The starting design is a nanobody modelled against a DUF2249 domain-containing protein from Pseudomonadota, with all three CDRs and part of its framework resting on the target's helices and neighbouring loops.

Target sequence: MKSDLTLDVCGLEPPEPLERVLEALSHLQQDQRLRMLIDREPRPLYRILVANDYLYSVDARPDYLYEITIWHKT

Starting nanobody: QVQLVESGGGLVQAGGSLRLSCAASGSIYSIFMMGWYRQAPGKQREVVATSFGTDYIAYADSVKGRFTISRDNDKNTVDLQMNNLKPEDTADYYCRAIAKLSRHRAGDYWGQGTQVTVSS

A model of the two together, with the target as the first chain:
């Protein structure tokens, strides 16, 4: 059974969501995924992820909610 | 391991300027962010200025227009130019870096701090 880390940063003002997700990534294991819930699209994050060998997927939900899943690029 | 060493703190009169510098050393694969945080006696640590990735910078409202963060990715340093200093800027200032040590290993690192005292 696969275990994900979860992070809910809805309601937080920039740049706090970005600080929290990067801190969480610093603890992310090779076989884990981070699931981030946020109430706005975090455009600066995507460039950081790609530049630092992470993969991600974006699930845009109703009411401007985003679930972004992040994991290590193999 | 990564170590962060701050310098540039001291005593300065209100209206004056100081430049803080922080150097990251050790085995560094890449850096997600570097930034400056501060903690005054009896208060919680707060963000001052943060440089994310290559081109995204954020400042606390209380320092906008007075402080400028800059990064040198070749030297793995982050500087904070503090102008028009006020007594309320008095605090211990801490450098932080979130960085990868290797392709799959990352860490969150803090310096030991440097004291800034602004007298009226």
């Amino acid at each position: 059974m696969k275990s994900d880390l979860t992070l809910d940063v809805c309601g937080l003002e920039p740049p706090e969501p970005l600080e929290r997700v990067l801190e969480a990534l610093s603890h992310l294991q090779q076989d884990q995924r981070l699931r981030m819930l946020i109430d706005r699209e975090p455009r600066p994050l995507y460039r950081i992820l790609v530049a630092n060998d992470y993969l991600y997927s974006v699930d845009a939900r109703p009411d401007y909610l985003y679930e972004i899943t992040i994991w290590h690029k193999t | 391991q990564v170590q962060l060493v701050e310098s540039g703190g001291g005593l300065v009169q209100a209206g004056g300027s100081l430049r803080l510098s922080c150097a990251a050393s050790g085995s560094i694969y890449s850096i997600f962010m570097m930034g400056w945080y501060r903690q005054a006696p009896g208060k919680q640590r707060e963000v001052v200025a943060t440089s994310f990735g290559t081109d995204y910078i954020a400042y606390a409202d209380s320092v906008k227009g007075r402080f400028t963060i800059s990064r040198d990715n070749d030297k793995n340093t982050v500087d904070l130019q503090m102008n028009n200093l006020k007594p309320e800027d008095t605090a211990d200032y801490y450098c932080r870096a979130i960085a990868k040590l290797s392709r799959h290993r990352a860490g969150d690192y803090w310096g030991q701090g440097t004291q800034v005292t602004v007298s009226s």

Numbering runs sequentially along each chain rather than by an antibody scheme. The binder's Phe32, Met33, Phe52 and Ile98 gather around target Leu22, while CDR2 also covers target Pro15, Leu18 and Pro44. Around this hydrophobic patch, binder Tyr37 and Thr50 hydrogen-bond to target Glu19, and binder Asp55 and Arg96 form salt bridges with target Arg47 and Glu23, respectively. CDR1 and CDR3 both reach the target loop carrying Asn52 and Asp53. All structures and shifts in binding described here are computed, and none has been checked by experiment.

A58Y, in CDR2, is predicted to be beneficial. Alanine reaches only target Pro15, whereas tyrosine lies against both Pro14 and Pro15, and binder Val47 and Tyr37 gain packing on target Pro15 and Glu19. Aromatic rings stack well on prolines, which plausibly explains the gain. This mutant becomes the incumbent, the design on which further edits are made.

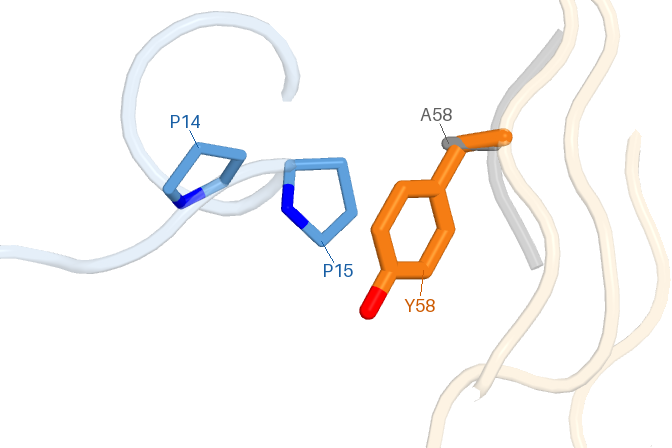
A58Y beside target Pro14 and Pro15, with the old side chain gray, the new one orange and target residues blue. Here and below, any dashes link polar atoms that lie close in one sampled model; the text goes by what most predictions agree on, which may be fewer bonds.

With I98L, in CDR3, predicted affinity falls. Both isomers touch target Leu22 and Glu23, but binder Met33 loses its contact with Leu22. Moving the side chain's branch may disturb the packing around that leucine, and Ile98 stays.

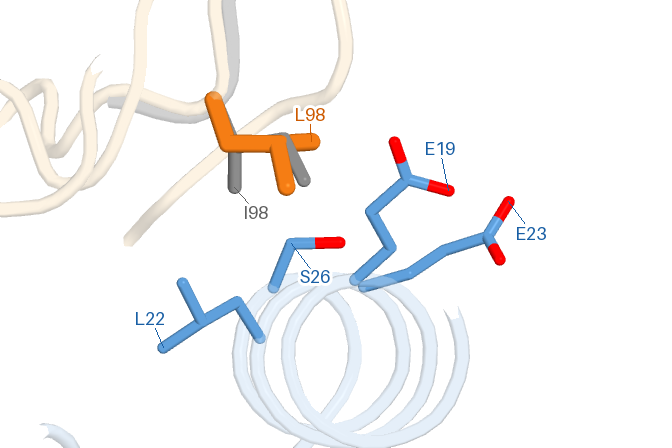
I98L with target Glu19, Leu22, Glu23 and Ser26.

The mutant Y56V+Y58N+G107D is much less likely to bind, by the model. In CDR2, Val56 keeps target Pro44 but gives up Leu18, and Asn58 meets the two prolines without a ring. In CDR3, Asp107 only grazes target Ser26 and His27, and Lys100 comes off target Tyr54. Removing two aromatics from a hydrophobic surface is a likely cost, though the edits cannot be separated.

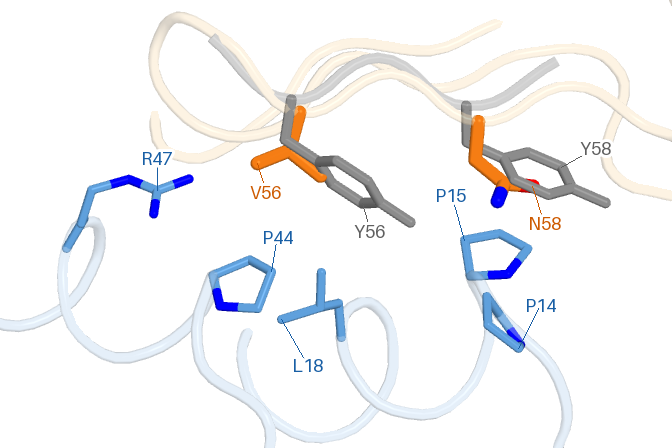
Y56V+Y58N with target Pro14, Pro15, Leu18, Pro44 and Arg47.

G107V is predicted to be neutral and is not kept. Valine, like glycine, merely brushes target Ser26, so its added bulk seems to find little to cover.

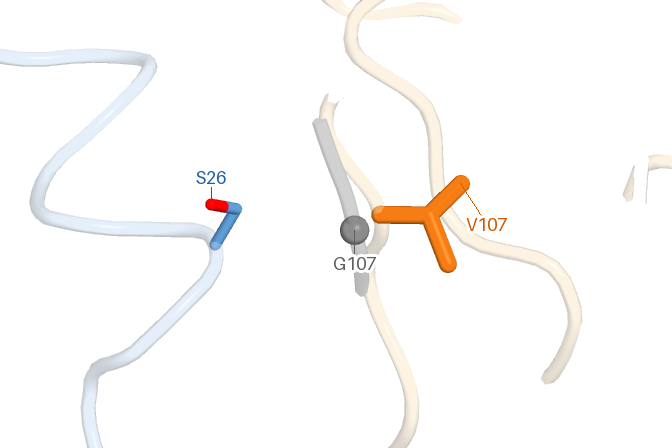
G107V near target Ser26.

T54S, in CDR2, leaves predicted affinity about level. Neither threonine nor serine makes a lasting contact with the target, and the binder keeps Thr54.

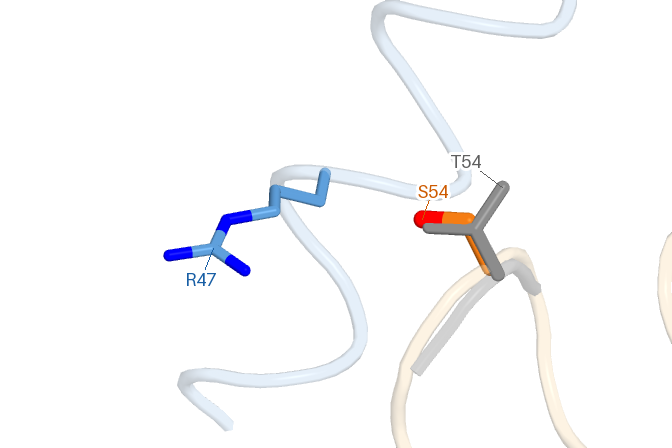
T54S with target Arg47.

For Y29R+Y58F+A99V, predicted affinity rises. In CDR1, Arg29 replaces a hydrogen bond to target Asp53 with a salt bridge. Phe58 covers the same prolines as tyrosine, and CDR3 position 99 has no stable target contact before or after. Binder Lys100 gains a hydrogen bond to target Tyr54, while binder His104 loses one to target Gln30. The new charge pair is an appealing explanation but is not tested alone. All three edits pass into the incumbent.

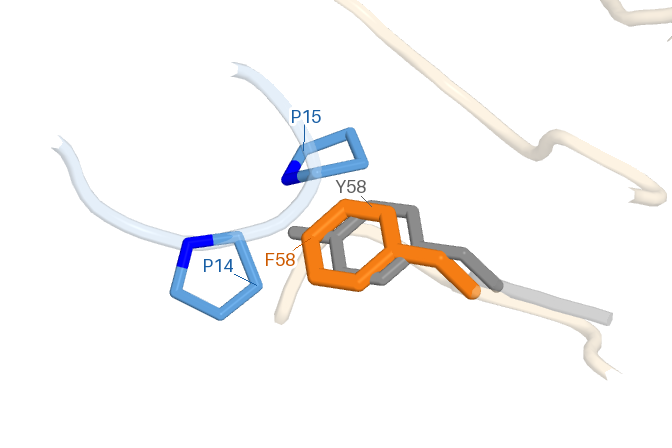
Y58F beside target Pro14 and Pro15.

F58M is predicted to be deleterious, so Phe58 remains. Methionine still reaches target Pro14 and Pro15, and the contacts alone do not explain the drop. A flexible chain may simply match the prolines less well than a flat ring.

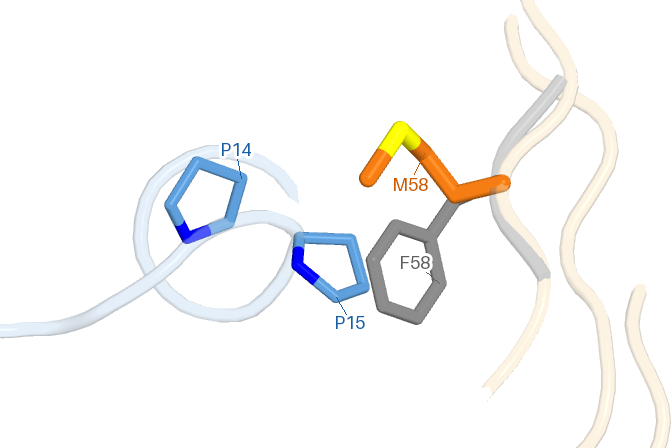
F58M beside target Pro14 and Pro15.

With F52Y+A106I+G107A, predicted affinity falls sharply. Binder Phe52 spans target Pro15, Leu18, Glu19 and Leu22; tyrosine keeps the leucines but trades the other two for Ile48. In CDR3, Ile106 extends beyond target Ser26 to Leu25 and Tyr54, while Ala107 makes no lasting contact. The binder also loses Met33 against Leu22, Arg103's packing against Asp53 and the Lys100 hydrogen bond to Tyr54. Either a displaced ring at 52 or crowding at 106 could be responsible.

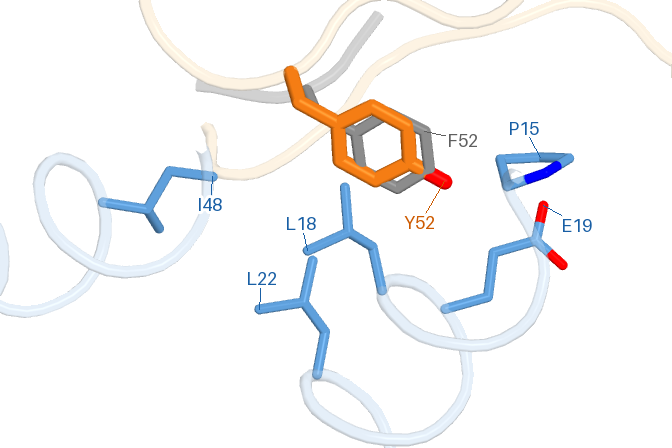
F52Y among target Pro15, Leu18, Glu19, Leu22 and Ile48.

The reversion F58Y is predicted to be neutral, and the incumbent keeps phenylalanine. Both rings cover target Pro14 and Pro15, so the hydroxyl appears unimportant. This suggests that the earlier triple mutant owes its gain to Y29R, A99V or both.

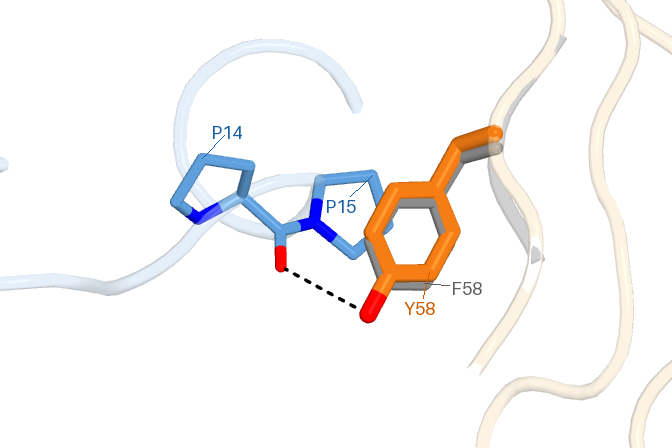
F58Y beside target Pro14 and Pro15.

The CDR3 mutant R103A is about as likely to bind as the incumbent, by the model. Arginine lies against target Asp53, forms a salt bridge with it and hydrogen-bonds to the backbone of target Thr74, whereas alanine just skims target His72. Those bonds apparently add little, perhaps because binder Arg29 also pairs with Asp53. The edit is not adopted.

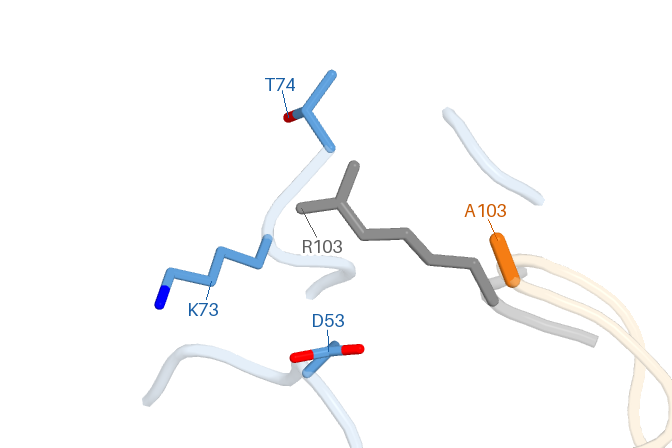
R103A with target Asp53, Lys73 and Thr74.

F52Y+A106Q+G107N is predicted to be strongly deleterious. Binder Tyr52 again leaves target Pro15 and Glu19 for Ile48. Gln106 hydrogen-bonds to target Ser26, Tyr54 and the Leu22 backbone, while Asn107 finds no steady partner. In CDR1, Phe32 gains target Leu25, but Ser30 loses its bond to target Asn52 and Met33 leaves Leu22. The new bonds evidently do not compensate. Since both F52Y mutants also enlarge positions 106 and 107, the cause remains unresolved.

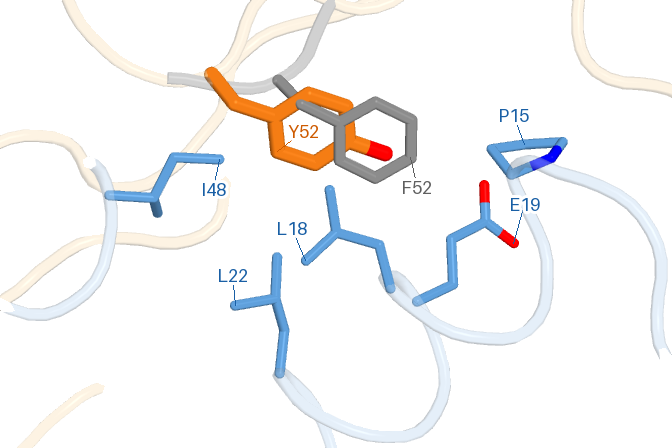
F52Y with target Pro15, Leu18, Glu19, Leu22 and Ile48.

With F52W alone, predicted affinity falls steeply. Tryptophan retains phenylalanine's partners, and binder Lys100 gains packing on target Asn52, but binder Met33 parts from target Leu22. The larger ring probably fits poorly in this closely shared space.

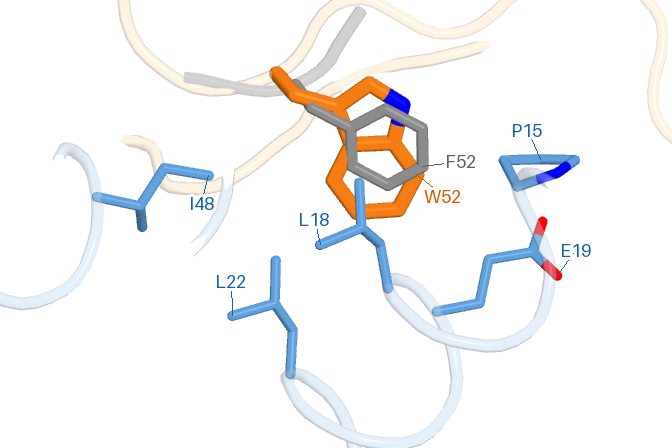
F52W among target Pro15, Leu18, Glu19, Leu22 and Ile48.

R96K, in CDR3, makes the design less likely to bind, by the model. Arginine pairs with target Glu23, while lysine pairs with both Glu19 and Glu23, and binder Asp108 adds hydrogen bonds to target Ser26 and His27. However, binder Met33 again loses target Leu22. Polar contacts must pay for shedding water and may not make up for lost hydrophobic packing.

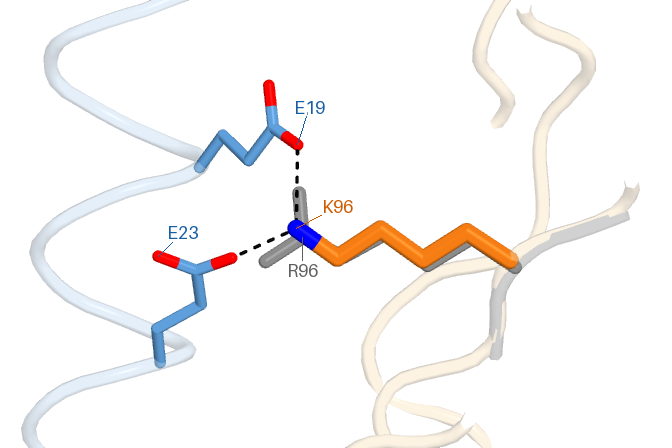
R96K with target Glu19 and Glu23.

S30I, in CDR1, is predicted to be highly deleterious. Serine hydrogen-bonds to target Asn52, whereas isoleucine can only rest against it. Binder Met33 and Arg103 lose packing and Lys100 loses its bond to target Tyr54, although His104 regains its bond to target Gln30. A small hydroxyl-bearing side chain seems to suit the asparagine's amide much better than a branched hydrocarbon.

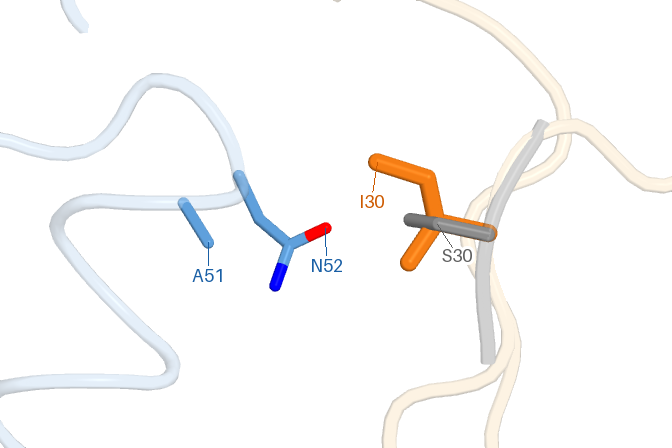
S30I beside target Ala51 and Asn52.

The mutant G53K+R103S+D108Q is far less likely to bind, by the model. In CDR2, Gly53 hardly meets target Ile48, while Lys53 lies against target Ala51 and bonds to its backbone. Ser103 gives up arginine's contacts, and Gln108 replaces a like-charge approach to target Glu23 with a hydrogen bond. The centre rearranges: binder Phe52 trades target Glu19 for Ile48, Phe32 loses Ile48, and Met33 loses Leu22. Given that R103A is tolerated and Gln108 looks favorable, replacing the glycine is the leading suspect, though unproven.

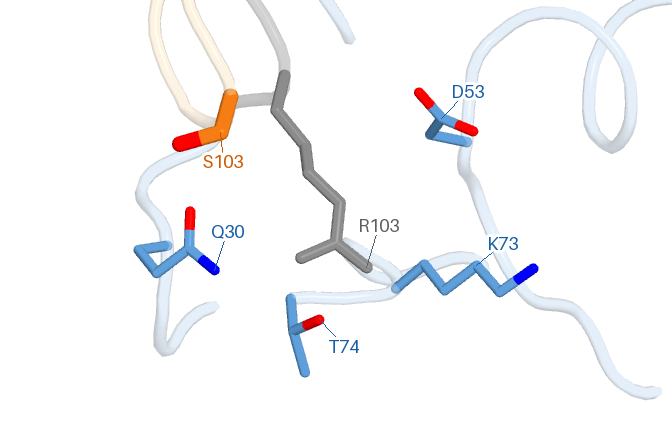
R103S with target Gln30, Asp53, Lys73 and Thr74.

With F32L, in CDR1, predicted affinity rises. Phenylalanine touches target Leu22, Ile48, Asn52 and Tyr54; leucine keeps only Leu22 and Asn52, and binder Lys100 loses its bond to the Asn52 backbone. The contacts do not account for the gain, though a smaller hydrophobe might ease crowding. Leu32 joins the incumbent.

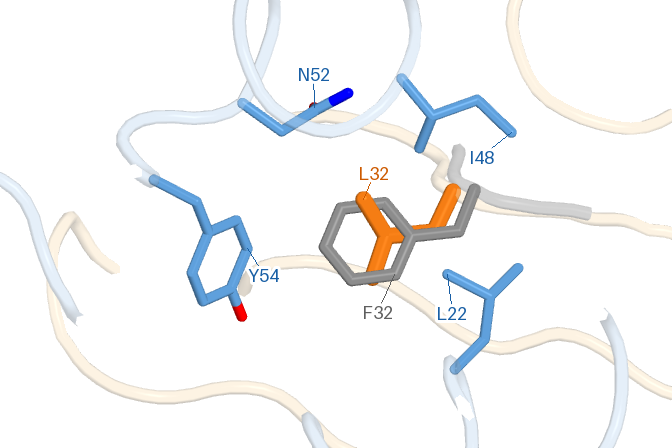
F32L among target Leu22, Ile48, Asn52 and Tyr54.

A106Y is predicted to be strongly deleterious. Alanine sits against target Ser26, and tyrosine adds target Tyr54, His72 and a bond to the Asn52 backbone. Binder Arg96 and Lys100 gain salt bridges, but Arg29 loses its bridge to target Asp53, and Met33 and Ile98 come away from target Leu22 and Glu23, respectively. The ring seems to win its own contacts by unsettling others, and Ala106 stays.

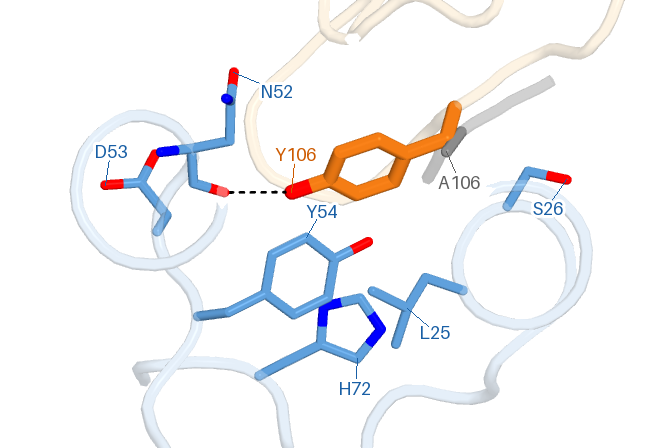
A106Y with target Leu25, Ser26, Asn52, Asp53, Tyr54 and His72.

The best design overall is Y29R+F32L+A58F+A99V. Its predicted affinity is far above that of the start, and its interface is modelled with confidence.

Final nanobody: QVQLVESGGGLVQAGGSLRLSCAASGSIRSILMMGWYRQAPGKQREVVATSFGTDYIFYADSVKGRFTISRDNDKNTVDLQMNNLKPEDTADYYCRAIVKLSRHRAGDYWGQGTQVTVSS

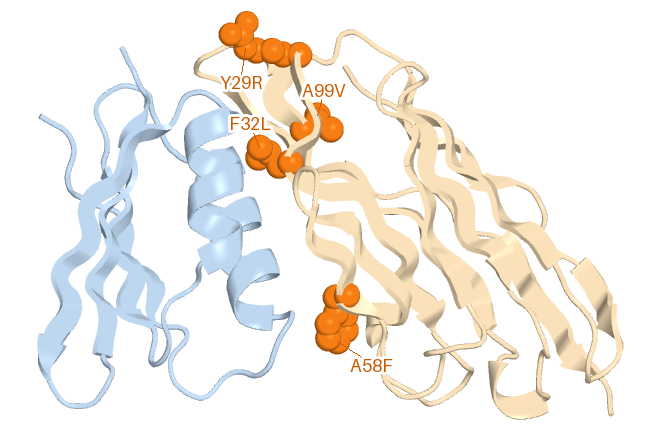
The whole final complex, with the target pale blue, the binder pale orange and side chains that differ from the start as orange spheres.

The predictions favor a binder that closely fits the hydrophobic surface running from target Pro14 and Pro15 to Leu18 and Leu22. On the binder, that means phenylalanine or tyrosine at 58, phenylalanine at 52, isoleucine at 98 and leucine at 32, with Tyr56 probably worth keeping. Binder Met33 should remain against target Leu22, since losing that contact accompanies most of the predicted declines. At the target's Asn52 and Asp53, the predictions favor a small hydrogen-bonding residue at binder position 30 and probably a positive charge at 29, although Arg29 is only seen alongside Val99.

Binder positions 54, 103 and 107 tolerate the single edits tried, without predicted benefit. The model disfavors tryptophan at 52, isoleucine at 30, lysine in place of Arg96, loss of the ring at 58 and bulk at 106, and it casts doubt on tyrosine at 52 and on replacing Gly53. Extra contacts are a poor guide here when they come at the expense of the fit around target Leu22.